# Designing a minibinder against RsfS

The target is ribosomal silencing factor RsfS from Spirochaetota.

Target sequence: MKKEQEIAKEFIKILDDKKVEDISCIMISEALPIADYFIIGTVQSSHQVSAIVKEAEDLARKFNFRIINRHATEQNGWFLLDFNIVIIHLFTPEMREYYQLENLWKKYAVNKESLEPLKH

Starting binder sequence: MTLEEQIEKFKKSKEEGGFKSRKSQIKFLKLFMKLLAAIKNNPSLSEEEKEEIEEELEKMIEETKNQ

All structures and binding effects here are model predictions, so experiments might show something different.

Trial 1. The binder takes Gln25 to Asn, Lys30 to Leu, Ala37 to Arg and Lys65 to Ala. On the target, Gln25 touches Pro33 and Ile34; Lys30 touches Thr73, Trp78 and Leu80; Ala37 meets Tyr98 and Tyr99; and Lys65 meets Ala31. Following these replacements, the predicted complex is far less stable. No reliable pose emerges. Arginine may crowd the tyrosines, but its effect is not isolated.

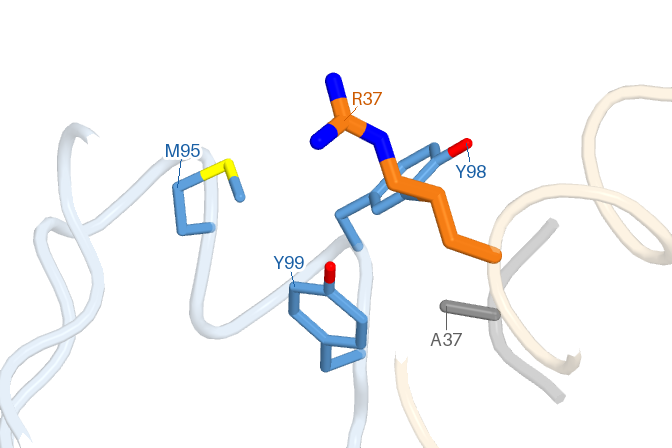
Ala37 to Arg, with the old side chain gray, the new one orange, and target Met95, Tyr98 and Tyr99 blue. The close-ups each come from a single predicted structure, whose polar contacts are dashed; the text goes by what most predictions agree on, which may be fewer bonds.

Trial 2. Met33 to Gln changes a helix 2 residue lying against target Trp78, Leu101, Leu104 and Trp105. Set against the running best, still the starting design, the variant is a far weaker predicted binder. It cannot be placed with confidence, perhaps because an amide suits this greasy patch poorly in this design.

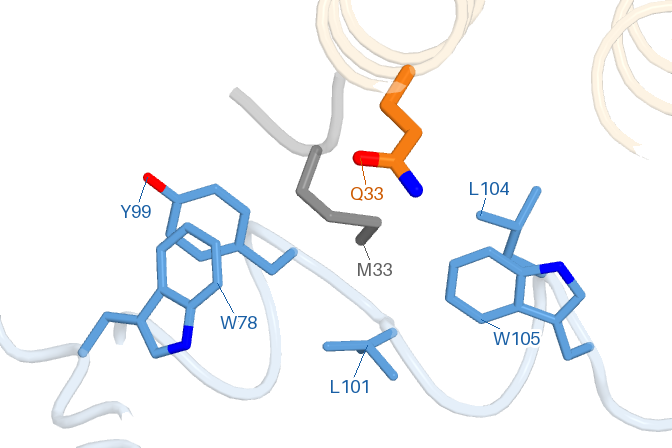
Met33 to Gln, overlaid on the earlier pose, with target Trp78, Leu101, Leu104 and Trp105.

Trial 3. Gln25 to Met replaces a helix 2 residue that hydrogen-bonds to the target's Pro33 backbone and touches Ile34. The modelled interaction keeps about the strength of the running best, which stays. Methionine loses the bond but retains Ile34, which binder Ile26 now also touches, so the bond seems dispensable.

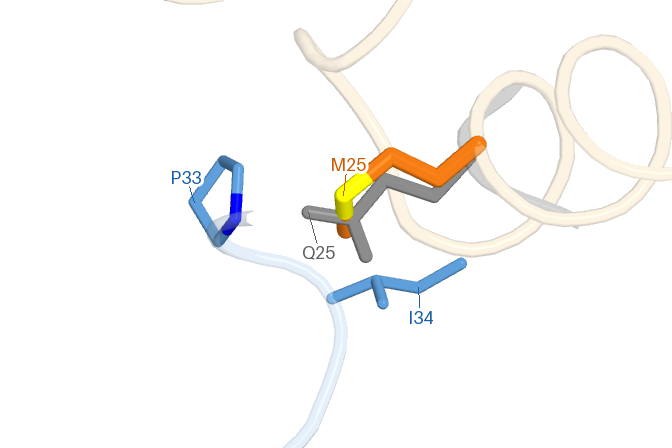
Gln25 to Met beside target Pro33 and Ile34.

Trial 4. Gln25 to Lys changes the same contact with target Pro33 and Ile34. Adding it should make binding tighter, and it is carried forward. Lysine rests against Ile34 and hydrogen-bonds to its backbone, as binder Arg22 stops doing so. Since methionine brings no gain, positive charge near target Asp82 may be what helps.

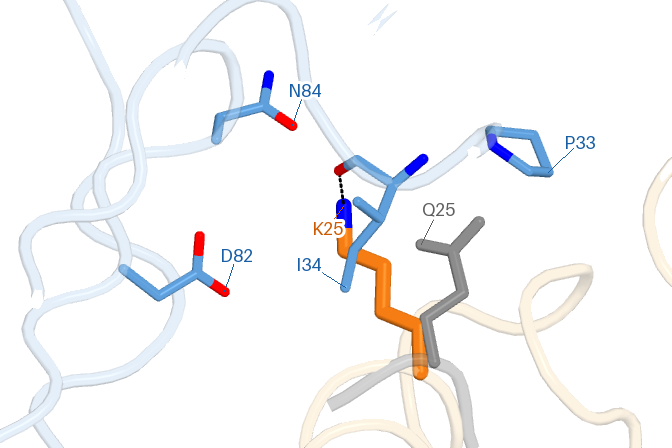
Gln25 to Lys with target Pro33, Ile34, Asp82 and Asn84.

Trial 5. Helix 2 takes Phe32 to Tyr, Met33 to Gln and Leu36 to Met. Phe32 touches target Leu104 and Trp105, Met33 touches Trp78, Leu101 and Trp105, and Leu36 touches Leu104. Following these replacements, the computed complex is more stable, and all three are kept. Tyr32 and Met36 preserve the old contacts, while Gln33 touches Leu101 and hydrogen-bonds to Trp105. Given trial 2, glutamine's value apparently depends on its new neighbours or on Lys25.

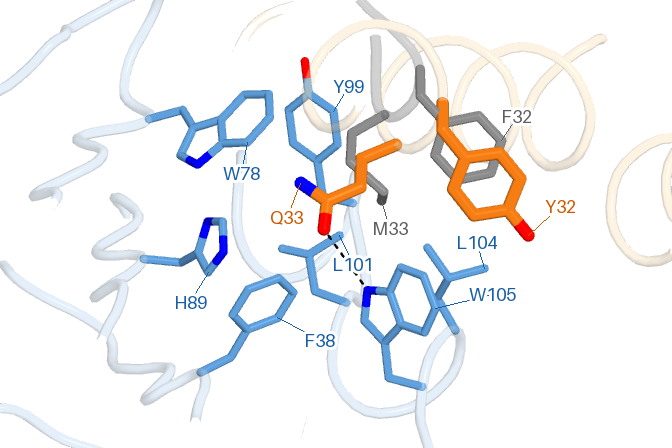
Met33 to Gln and Phe32 to Tyr with target Trp78, Leu101, Leu104 and Trp105.

Trial 6. Gln6 to Arg alters a helix 1 residue with no lasting target contact. Against the running best, the variant is predicted to be a much weaker binder. It has no dependable pose, and the contacts do not explain why.

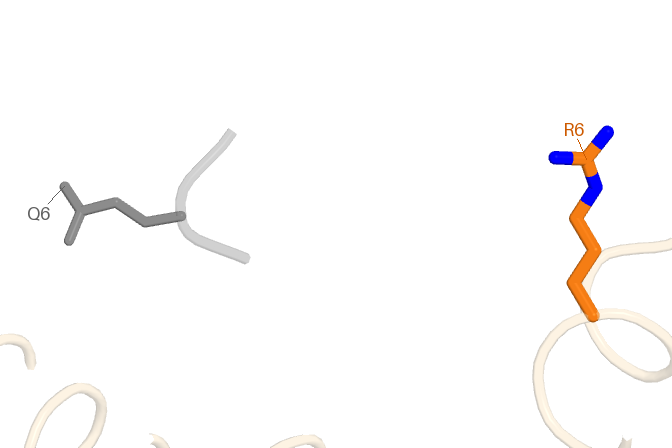
Gln6 to Arg, overlaid on the earlier pose, with no target residue close enough to draw.

Trial 7. The replacements are Arg22 to His, Leu29 to Thr and Tyr32 to Gly. Arg22 forms a salt bridge with target Asp82 and hydrogen-bonds to the Ile34 and Asn84 backbones. Leu29 touches target Ile34 and Phe38, and Tyr32 covers Leu104 and Trp105. The modelled interaction loses much of its strength against the running best. No clear pose remains, plausibly because charge pairing and nonpolar surface are removed together.

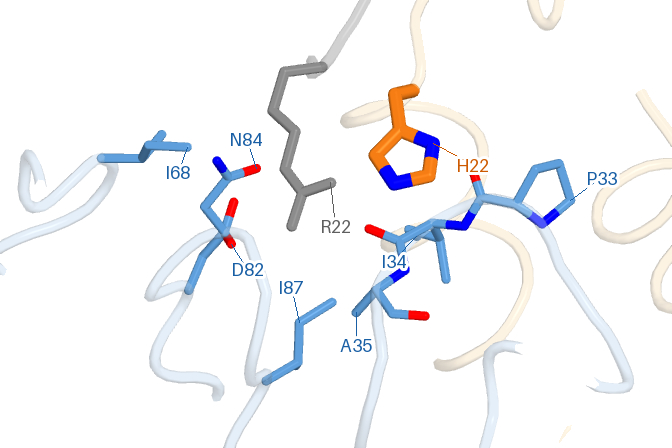
Arg22 to His, overlaid on the earlier pose, with target Ile34, Asp82 and Asn84.

Trial 8. Lys30 to Ser and Gln33 to Lys accompany Ile61 to Leu in helix 3. Lys30 lies against target Thr73, Trp78 and Leu80, Gln33 contacts Leu101 and Trp105, and Ile61 meets Leu32. Adding these should make binding far weaker. The variant's placement is uncertain. Burying a charge at binder position 33 is one possible cause.

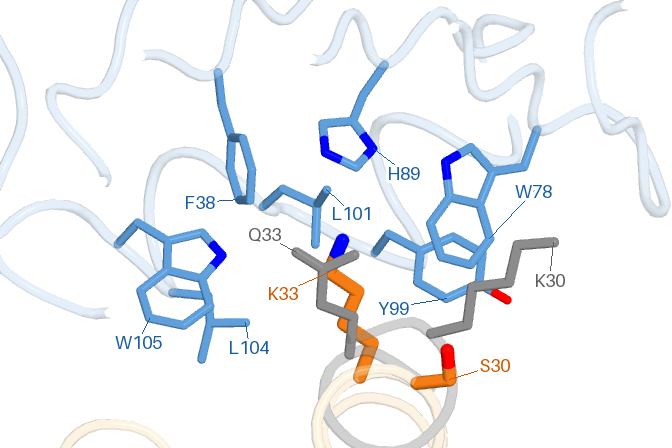
Gln33 to Lys and Lys30 to Ser, overlaid on the earlier pose, with target Trp78, Leu101 and Trp105.

Trial 9. The binder takes Leu29 to Ile, Ala37 to Ser, Asn41 to Asp and Lys65 to Phe. On the target, Leu29 touches Ile34 and Phe38, Ala37 touches Tyr98 and Tyr99, Asn41 hydrogen-bonds to the Tyr98 backbone, and Lys65 meets Ala31. Afterwards, the predicted complex is less stable. Ser37 gains a bond to the Tyr99 backbone and Phe65 moves to Leu32 and Pro33. However, Ile29 trades Phe38 for Leu32 and Asp41 loses the Tyr98 bond, which may outweigh those gains.

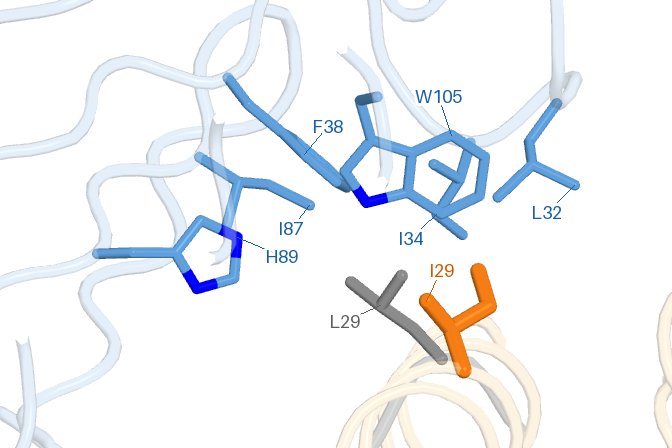
Leu29 to Ile with target Leu32, Ile34 and Phe38.

Trial 10. Lys25 to Pro replaces a residue now bonded to the target's Pro33 backbone and touching Ile34. Set against the running best, the variant is expected to bind far more weakly. No trustworthy pose is found. Proline lacks both lysine's reach and a backbone NH, and may distort helix 2.

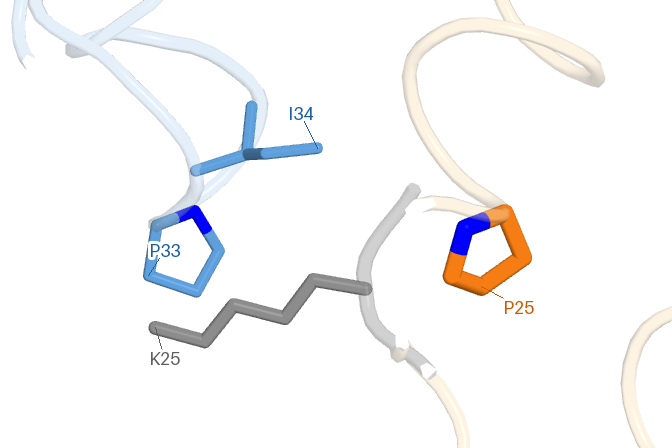
Lys25 to Pro, overlaid on the earlier pose, with target Pro33 and Ile34.

Trial 11. The replacements are Gly18 to Asn, Ile26 to Leu, Lys30 to Leu and Thr64 to Val. Gly18, in a loop, has no steady partner. Ile26 touches target Leu80, Lys30 touches Thr73, Trp78 and Leu80, and Thr64 touches Leu32. The computed interaction gains strength over the running best, and all four are kept. Leu26 reaches target Ile34 and Ile87, Leu30 holds Trp78 and Leu80, Val64 retains Leu32, and Asn18 remains unengaged. Better matching of nonpolar surfaces probably helps, though no single replacement can be credited.

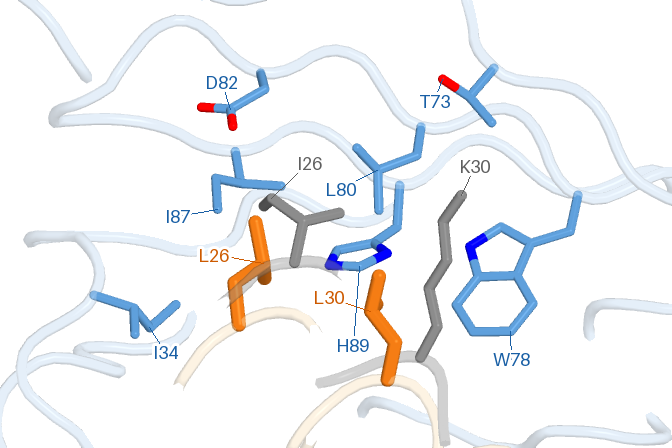
Lys30 to Leu and Ile26 to Leu with target Ile34, Trp78, Leu80 and Ile87.

Trial 12. The binder takes Gln33 to Trp, Ala37 to Val and Lys65 to Thr. Gln33 hydrogen-bonds to target Trp105, Ala37 touches Tyr98 and Tyr99, and Lys65 bonds to the Glu30 backbone. Adding these should make binding much weaker. Trp33 additionally reaches target Phe38, Trp78 and His89, Val37 keeps the tyrosines, and Thr65 meets Pro33. Both hydrogen bonds vanish, and binder Lys25 leaves Pro33 and Ile34, suggesting that added bulk disturbs the wider fit.

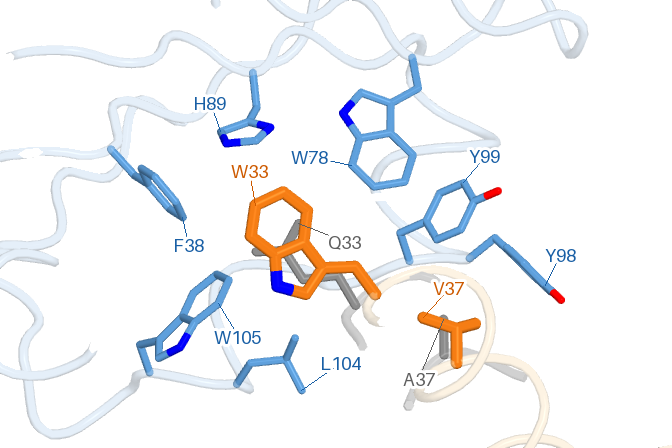
Gln33 to Trp and Ala37 to Val with target Phe38, Trp78, Tyr98, Tyr99 and Trp105.

Trial 13. Helix 2 takes Arg22 to Tyr, Leu30 to Ile and Asn41 to Leu. Arg22 bonds to target Ile34, Asp82 and Asn84, Leu30 touches Trp78 and Leu80, and Asn41 bonds to Tyr98. Following these replacements, the modelled complex is far less stable. It lacks a convincing pose. As in trial 7, losing arginine's salt bridge is a likely contributor.

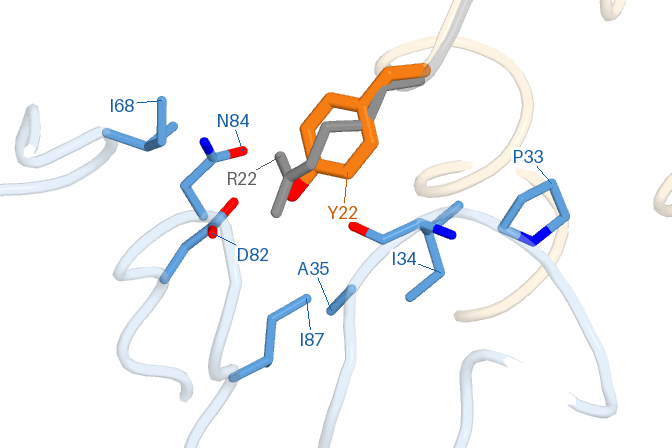
Arg22 to Tyr, overlaid on the earlier pose, with target Ile34, Asp82 and Asn84.

Trial 14. The replacements are Leu29 to Phe, Tyr32 to Arg and Asn41 to Leu. Leu29 sits among target Leu32, Phe38 and Trp105, Tyr32 covers Leu104 and Trp105, and Asn41 bonds to Tyr98. Against the running best, this variant is a far weaker predicted binder. Phe29 touches only Leu32 and Ile34, Arg32 only Leu104, and Leu41 meets Tyr98 without bonding. Binder Gln33 also loses its Trp105 bond, so a looser hold on that tryptophan may be responsible.

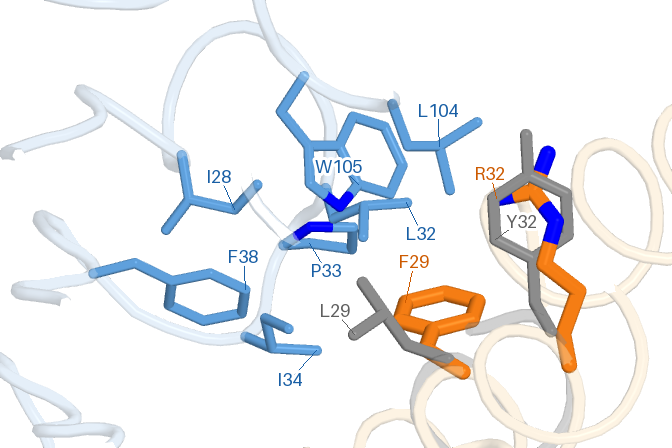
Leu29 to Phe and Tyr32 to Arg with target Leu32, Ile34, Phe38, Leu104 and Trp105.

Trial 15. The binder takes Leu29 to Phe, Leu30 to Trp, Tyr32 to Ser and Lys65 to Asp. On the target, Leu29 touches Leu32, Phe38 and Trp105; Leu30 touches Trp78 and Leu80; Tyr32 covers Leu104 and Trp105; and Lys65 contacts Glu30 and Ala31. The predicted interaction loses a great deal of strength against the running best. The binder shifts: Phe29 reaches target Leu101, Trp30 adds His71 and Thr73, Asp65 bonds to the Ile34 backbone, and Ser32 disengages. The larger rings may push helix 2 out of place.

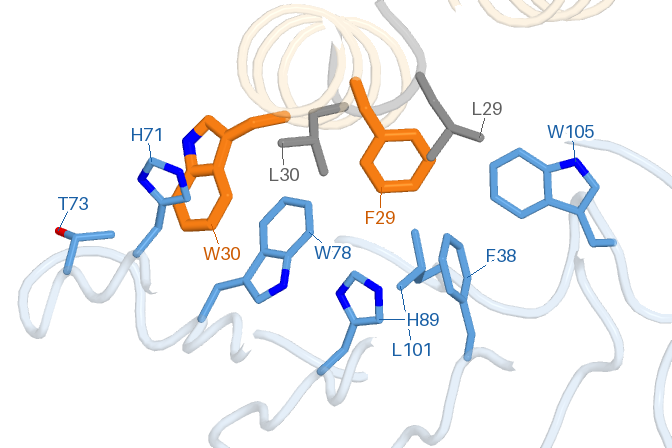
Leu29 to Phe and Leu30 to Trp with target Phe38, His71, Thr73, Trp78 and Trp105.

Trial 16. Ile39 to Val shortens a helix 2 residue with no persistent target contact. Adding it should leave binding about the same, and the running best stays. Valine likewise has no target partner, which probably explains the indifference.

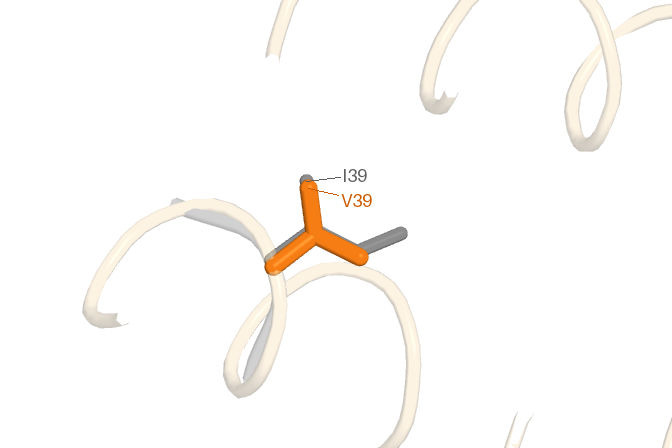
Ile39 to Val, with no target residue close enough to draw.

The best design overall comes from trial 11 and includes the replacements from trials 4 and 5. It is predicted to bind far better than the starting design.

Final binder sequence: MTLEEQIEKFKKSKEEGNFKSRKSKLKFLLLYQKLMAAIKNNPSLSEEEKEEIEEELEKMIEEVKNQ

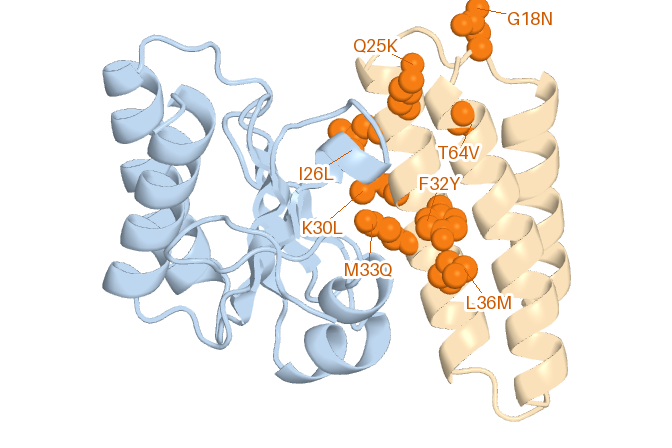
The final complex, with the target pale blue, the binder pale orange, and side chains that differ from the start as orange spheres.

The predictions favor an interface carried by binder helix 2, with polar anchors around a largely nonpolar middle. At one end, Arg22 pairs with target Asp82 and bonds to Ile34 and Asn84. Binder Lys25, the only gain shown by a lone replacement, lies along the target's Leu32 to Ile34 loop. At the other end, a small Ala37 fits against target Tyr98 and Tyr99, and Asn41 bonds to the Tyr98 backbone.

Between them, the predictions favor leucines at binder positions 26, 29 and 30, facing target Ile34, Phe38, Trp78, Leu80 and Ile87, and an aromatic ring at 32 over target Leu104 and Trp105. Binder Gln33 suits Trp105 when accompanied by Lys25, Tyr32 and Met36. From helix 3, Val64 and Lys65 hold target Glu30 to Leu32.

The predictions disfavor proline at binder position 25 and arginine at 6. With less certainty, because the replacements come in groups, they also argue against removing Arg22 or the ring at 32, putting lysine at 33, and placing large rings at 29, 30 or 33, even where those add contacts.